Designing an antibody Fv against a fungal HMA domain-containing protein

How can an antibody grip a surface crowded with long, charged side chains? The site on this fungal HMA domain-containing protein mixes lysine, arginine and glutamate across helices, a strand and nearby loops, so a binder has to deal with both charges at close range.

Target sequence: MSEQPSQFKFEVAMSCSGCSGAVERALKKQEGVTNVEISLESQTVLVSAIAPATFEVVKEKIAKTGKEIKKSEIVDQVA

Starting Fv: VH: QVQLQESGPGLVKPSQTLSLTCTVSGYSSTGMTFYNWIRQHPGKGLEWIGYISTSGNTLYNPSLKSRVTISRDTSKNQFSLKLSSVTAADTAVYYCAREEPKDFYWGQGTLVTVSS VL: DVVMTQSPLSLPVTLGQPASISCRSSQSLYDFHGDELLEWFQQRPGQSPRLLIYGASNRASGVPDRFSGSGSGTDFTLKISRVEAEDVGVYYCYQEGDYLSTFGQGTKLEIK

All structures and outcomes here are computed, and no experiment backs them. Numbering runs sequentially along each chain, not by an antibody scheme. Residues marked heavy or light belong to the binder. Each variant is compared with the template, the best design so far.

1. Heavy T30 has no steady contact with the target, while light D31 forms a salt bridge with target K64. What do heavy T30R and light D31Y do together? The predicted effect is positive, and this becomes the template. Heavy R30 packs against target I50 and hydrogen-bonds to the backbone of G32 and A51, while light Y31 has no lasting partner. The arginine's reach may outweigh the lost salt bridge, though neither mutation is tested alone.

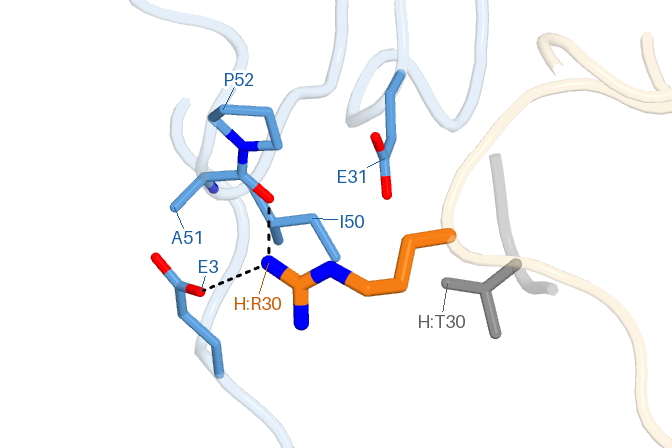
Heavy T30R near target E3, I50 and A51, with the old binder laid onto the new pose; old side chains are gray, new ones orange and target residues blue. These views use one predicted model apiece and draw its polar contacts as dashes; the text follows the consensus of the predictions, so the two can differ.

2. Heavy P101 rests against target K29 and E31, and light L100 grazes target R25. How does the design fare with heavy P101W and light L100R? It ranks lower and is set aside. The tryptophan keeps that packing and adds a hydrogen bond to the target K29 backbone, but heavy R30, M32 and Y51 each lose a contact. Extra bulk, or a positive charge near target R25, may unsettle the fit.

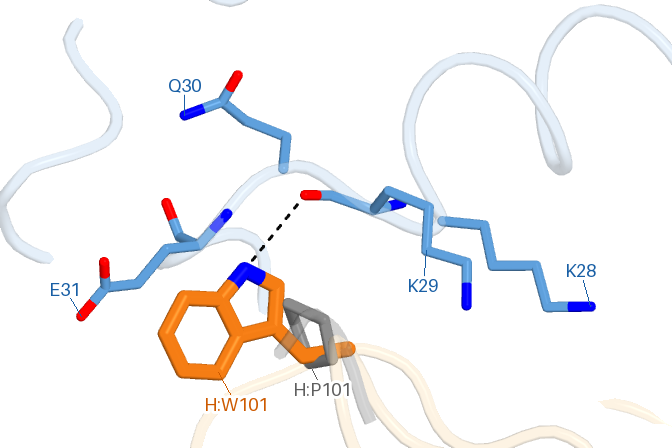
Heavy P101W beside target K28, K29, Q30 and E31.

3. Light F32 packs against target K64, and light L37 against target K29. What follows from light F32W and L37H? The ranking is about the same, so the template stays. Tryptophan takes over the contact with target K64, while histidine makes no steady contact. Neither change appears to matter much, unless their effects cancel.

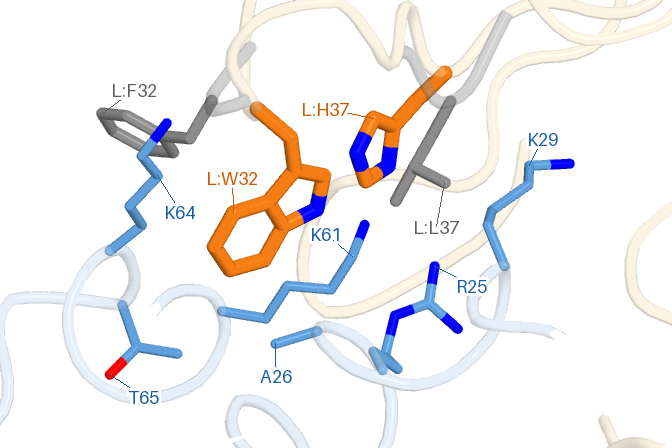
Light F32W and L37H with target R25, K29, K61 and K64.

4. Heavy E99 forms salt bridges with target K28 and K29. What happens with heavy E99R? The modelled interaction gets much weaker, and the mutation is dropped. The variant cannot be placed on the target with confidence. Reversing the charge probably turns attraction to these lysines into repulsion.

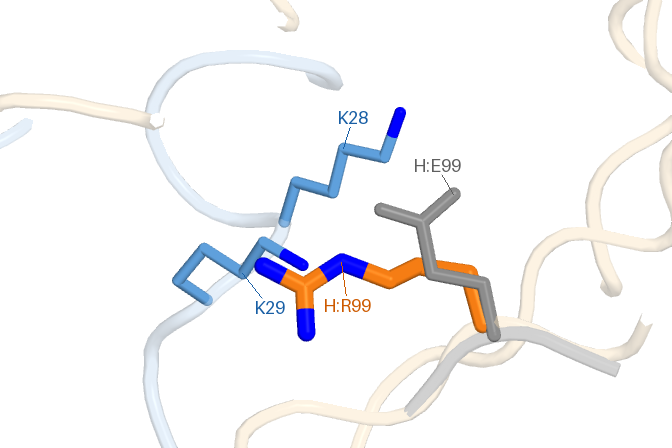
Heavy E99R near target K28 and K29, with the variant laid onto the template's pose.

5. Heavy F34 lies against target E24 and K28, and heavy L59 against target R25. How do heavy F34L and L59I compare? They rank lower and are not kept. Heavy L34 reaches only target K28, heavy I59 loses touch, and heavy M32 slips off target V33 and T34. A broad ring may cover the long stems of these charged side chains better than leucine does, but either mutation could contribute.

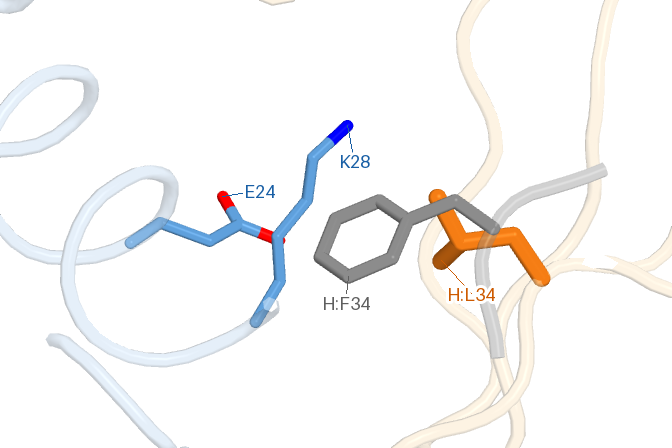
Heavy F34L with target E24 and K28.

6. Heavy M32 packs on target E24, V33, T34 and V36, while heavy T33 has no stable contact. What is the effect of heavy M32Y and T33Y? The modelled interaction gets stronger, and both are carried forward. Heavy Y32 keeps that packing, extends it to target N35 and hydrogen-bonds to E24, while heavy Y33 stays unengaged. Tyrosine plausibly suits position 32 by offering a flat surface to the strand and a hydroxyl to the acid, although the pair is tested together.

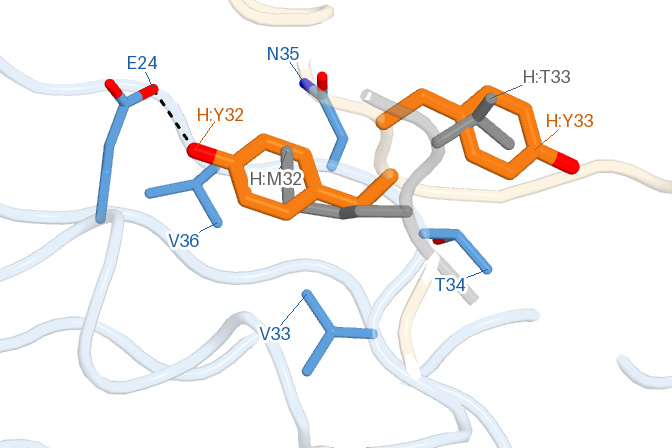
Heavy M32Y and T33Y with target E24 and the stretch from V33 to V36.

7. Heavy F34 packs on target E24 and K28, heavy Y51 brushes target E24 and R25, and heavy E100 brushes target K28 and K29. Where do heavy F34S, Y51R and E100F leave the design? It ranks far lower, and the template stands. Serine hydrogen-bonds to target K28, but the new arginine sits near the positive R25 and K28, and heavy S53 and N57 lose their hydrogen bonds to target E24. Repulsion and the missing ring at heavy 34 are both plausible causes.

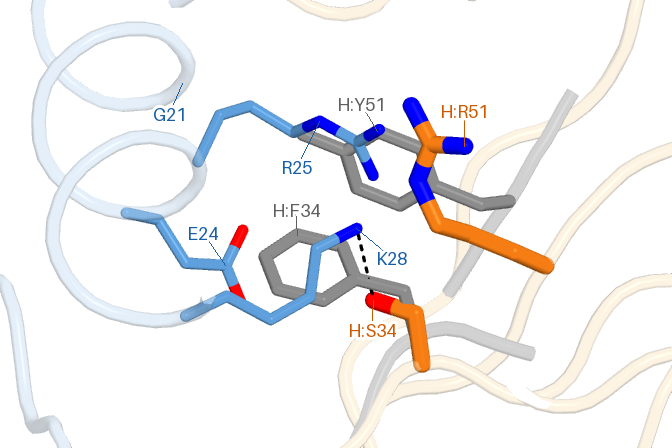
Heavy F34S and Y51R with target E24, R25 and K28.

8. Heavy L59 now only skims target R25. What does heavy L59D do? The predicted effect is roughly neutral, and leucine stays. The aspartate forms no steady contact, which suggests that an acid gains little merely by being in the neighborhood of an arginine.

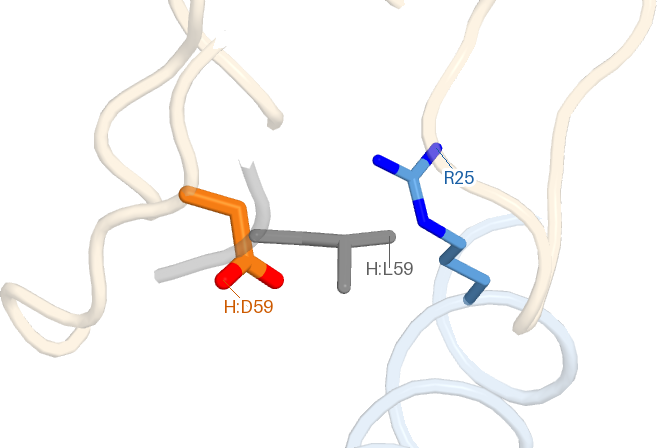
Heavy L59D and target R25.

9. Heavy E100 makes only glancing contact with target K28 and K29. How does heavy E100M rank? It ranks lower and is discarded. Methionine finds no partner, and heavy R30 loses a hydrogen bond to the target E3 backbone. These small contact changes do not clearly explain the decline.

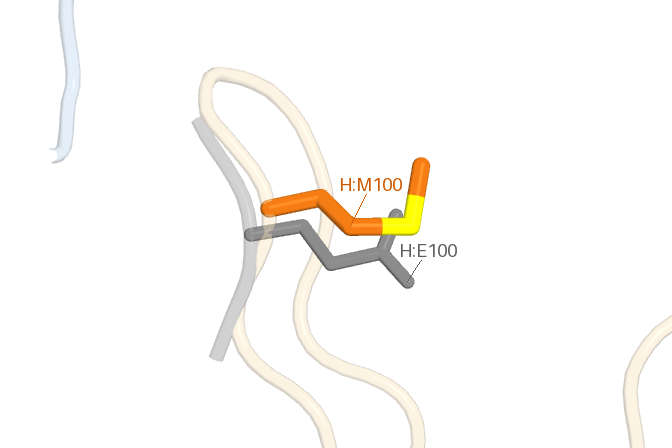
Heavy E100M, with no target residue close enough to be drawn.

10. Heavy P101 packs on target K29, light L29 has no regular contact, and light F32 lies against target A26 and K64. What comes of heavy P101A with light L29S and F32K? The predicted effect is positive, giving a new template. Alanine still meets target K29, serine makes no steady contact, and lysine only grazes target K64 and G66. Heavy E100 gains a backbone hydrogen bond to target K28, and heavy E99 trades its salt bridge with target K29 for one with R25. Removing proline may let the loop resettle, but the credit cannot be divided.

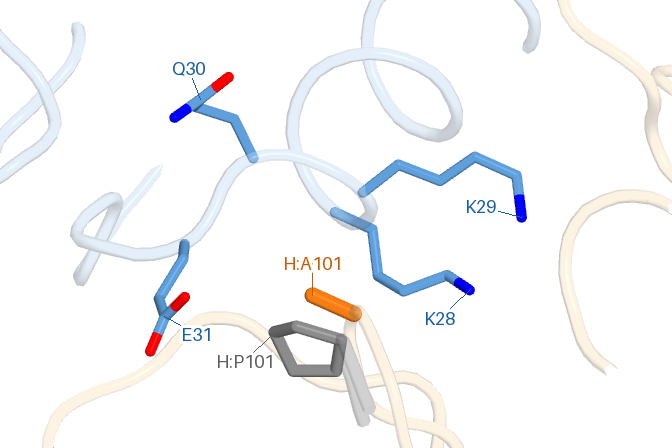
Heavy P101A beside target K28, K29, Q30 and E31.

11. Heavy E100 now has a backbone hydrogen bond to target K28. What is the result of heavy E100G? The variant ranks higher and becomes the template. Glycine hardly touches target K28, while light D35 gains a salt bridge with target K61. Since methionine ranked lower here, the benefit may come from glycine's small size or flexibility rather than from removing the charge.

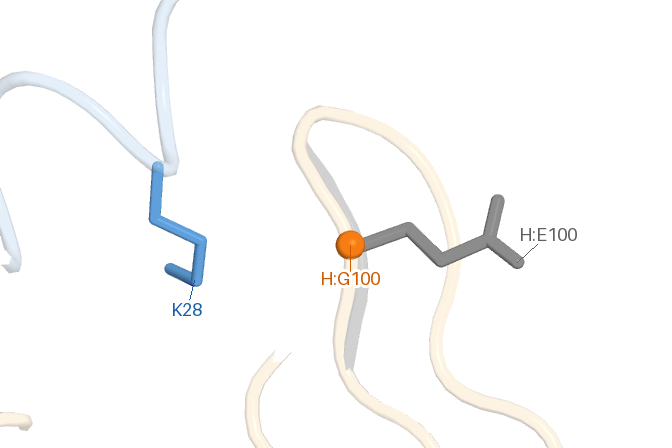
Heavy E100G and target K28.

12. Light Y30 has no steady contact, light L37 packs on target R25 and K29, and light D98 touches target G18 and A22 and forms a salt bridge with R25. What do light Y30D, L37F and D98L bring? The modelled interaction strengthens, and all are kept. Light D30 grazes target R25, light F37 covers R25 and K29, and light L98 packs on A22 and R25. Light E36 also bonds to target K29 and K61, and heavy S55 to target N35. Nonpolar packing along the arginine may make up for the lost salt bridge, though no mutation is isolated.

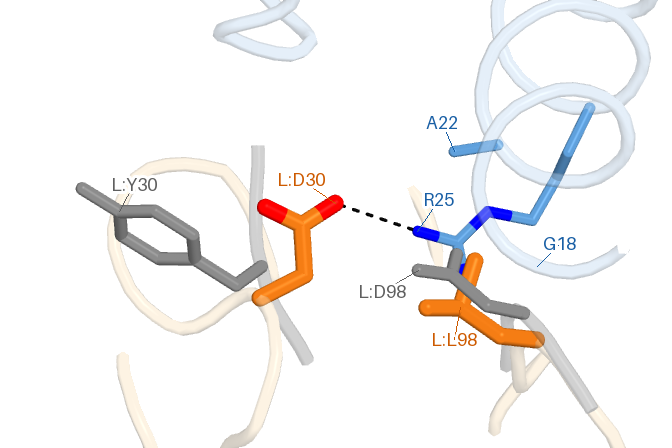
Light D98L and Y30D with target G18, A22 and R25.

13. Heavy Y32 spans target E24, K28 and V33 to V36. Light E36 forms a salt bridge with target K61, and light E96 with target K28 and K29. What happens with heavy Y32D, light E36Q and light E96D? The predicted effect is strongly negative, so none is retained. No reliable pose emerges. Swapping a ring for an acid near target E24, neutralizing one glutamate and shortening another could each do harm.

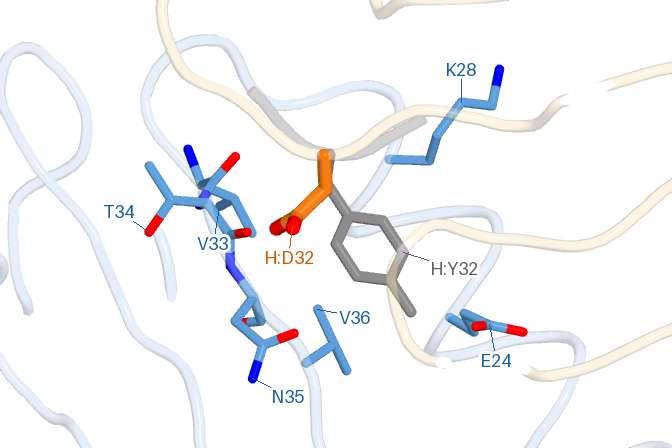
Heavy Y32D near target E24, K28 and V33 to V36, with the variant laid onto the template's pose.

14. Heavy Y33 and Y51 just brush target K28 and E24 respectively, while light L98 packs on target A22 and R25. How do heavy Y33R, heavy Y51F and light L98F fare? They rank lower, leaving the template unchanged. The arginine has no steady partner, heavy F51 grazes target R25, and light F98 packs only on A22. Heavy S55 also lets go of target N35. Contacts are gained elsewhere, so the cause is unclear.

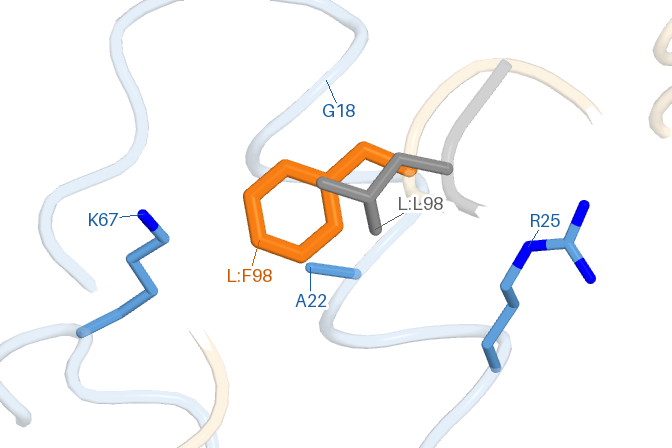
Light L98F with target G18, A22, R25 and K67.

15. Heavy G100 lies at the edge of target K28, and light F37 packs on target R25 and K29. What is the effect of heavy G100D and light F37W? The modelled interaction becomes much weaker, and both are rejected. Heavy D100 makes a backbone hydrogen bond to target K28 and light W37 adds packing on A26, but light E36 loses its bonds to K29 and K61, as does heavy S55 to N35. The larger ring may displace its neighbor, or the heavy loop may miss its glycine.

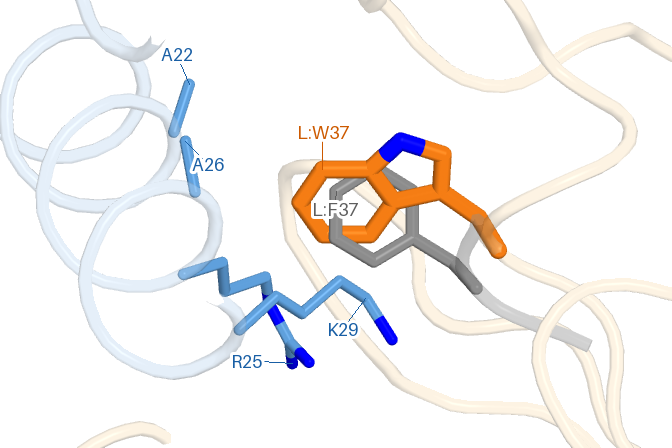
Light F37W with target A22, R25, A26 and K29.

16. Heavy S53 hydrogen-bonds to target E24, and light Y99 rests on target G18. What follows from heavy S53D and light Y99Q? The variant ranks far lower and is left behind. The pose shifts: aspartate pairs with target K28, glutamine makes no steady contact, and heavy Y32 loses its hold on target E24. An acid in place of a hydrogen-bond donor probably repels E24, and losing the light-chain ring may add to the cost.

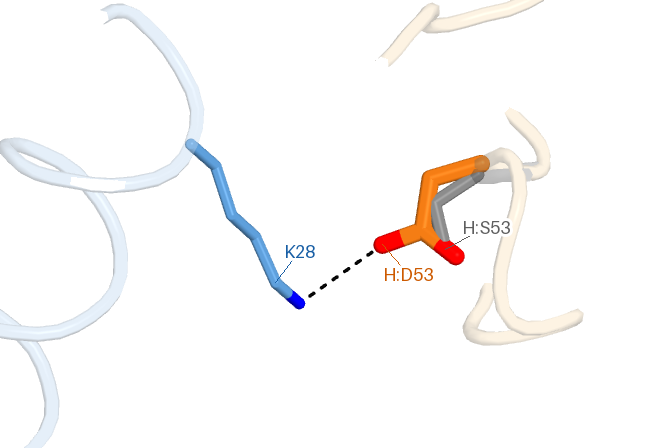
Heavy S53D and target K28, with the old binder laid onto the new pose.

17. Heavy Y32 bonds to target E24 and covers the adjacent strand, heavy Y33 skims target K28, and light F37 lies on target R25 and K29. How do heavy Y32Q, heavy Y33W and light F37K compare? The predicted effect is sharply negative, and the template holds. Glutamine packs only on target K28, and neither tryptophan nor lysine finds a steady partner. Lost aromatic packing and a new positive charge facing basic residues are likely reasons.

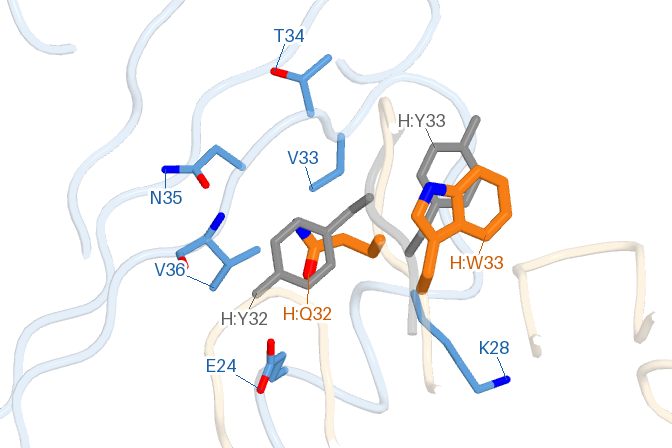
Heavy Y32Q and Y33W with target E24, K28 and V33 to V36.

18. Heavy N57 packs against and hydrogen-bonds to target E24, while light D30 brushes target R25. What do heavy N57E and light D30T do? The design ranks much lower, and neither is adopted. The glutamate sits close to the like-charged target E24, threonine has no lasting contact, and bonds from heavy S55 and light E36 disappear. Repulsion between the acids is the likeliest explanation, though it is not tested alone.

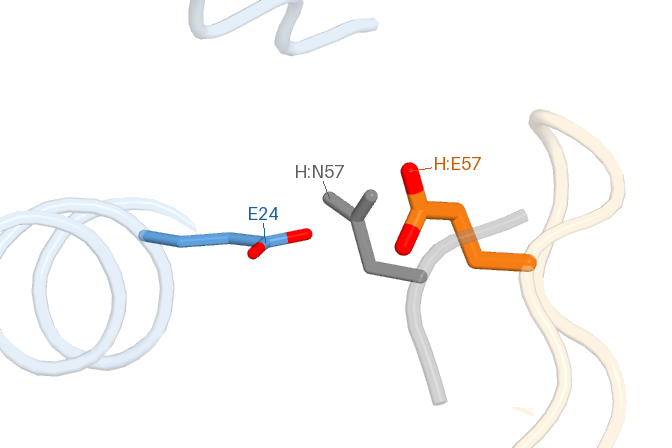
Heavy N57E and target E24.

The best design overall is variant 12, which ranks far higher than the start and has a confidently predicted interface. It carries heavy T30R, M32Y, T33Y, E100G and P101A, with light L29S, Y30D, D31Y, F32K, L37F and D98L.

Final Fv: VH: QVQLQESGPGLVKPSQTLSLTCTVSGYSSRGYYFYNWIRQHPGKGLEWIGYISTSGNTLYNPSLKSRVTISRDTSKNQFSLKLSSVTAADTAVYYCAREGAKDFYWGQGTLVTVSS VL: DVVMTQSPLSLPVTLGQPASISCRSSQSSDYKHGDEFLEWFQQRPGQSPRLLIYGASNRASGVPDRFSGSGSGTDFTLKISRVEAEDVGVYYCYQEGLYLSTFGQGTKLEIK

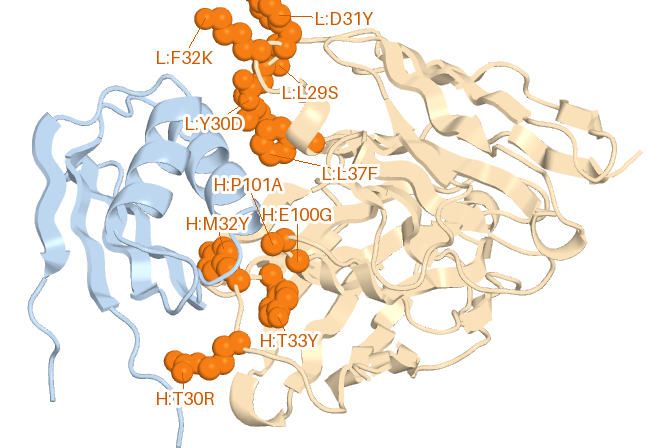
The final complex, with the target pale blue, the binder pale orange and side chains that differ from the start as orange spheres.

What does this target want from a binder? The predictions favor acids facing its lysines: heavy E99 at target K28, light E96 at K28 and K29, light E39 at K29 and light E36 at K61. Around target E24 they favor neutral hydrogen-bond donors, namely heavy Y32, S53 and N57.

They also favor rings and nonpolar side chains laid along the surface: heavy Y32 on the target strand, heavy F34 across target E24, R25 and K28, light F37 on R25 and K29, and light L98 on A22 and R25. Heavy R30 extends the interface to target E3, P5 and I50, and small residues appear to suit heavy 100 and 101.

The models argue against acids next to target E24, positive charges facing target R25, K28 and K29, and giving up the rings at heavy 32 and 34. Most of these preferences are inferred from mutations made together; the clearest single results support keeping the acid at heavy 99 and placing glycine at heavy 100.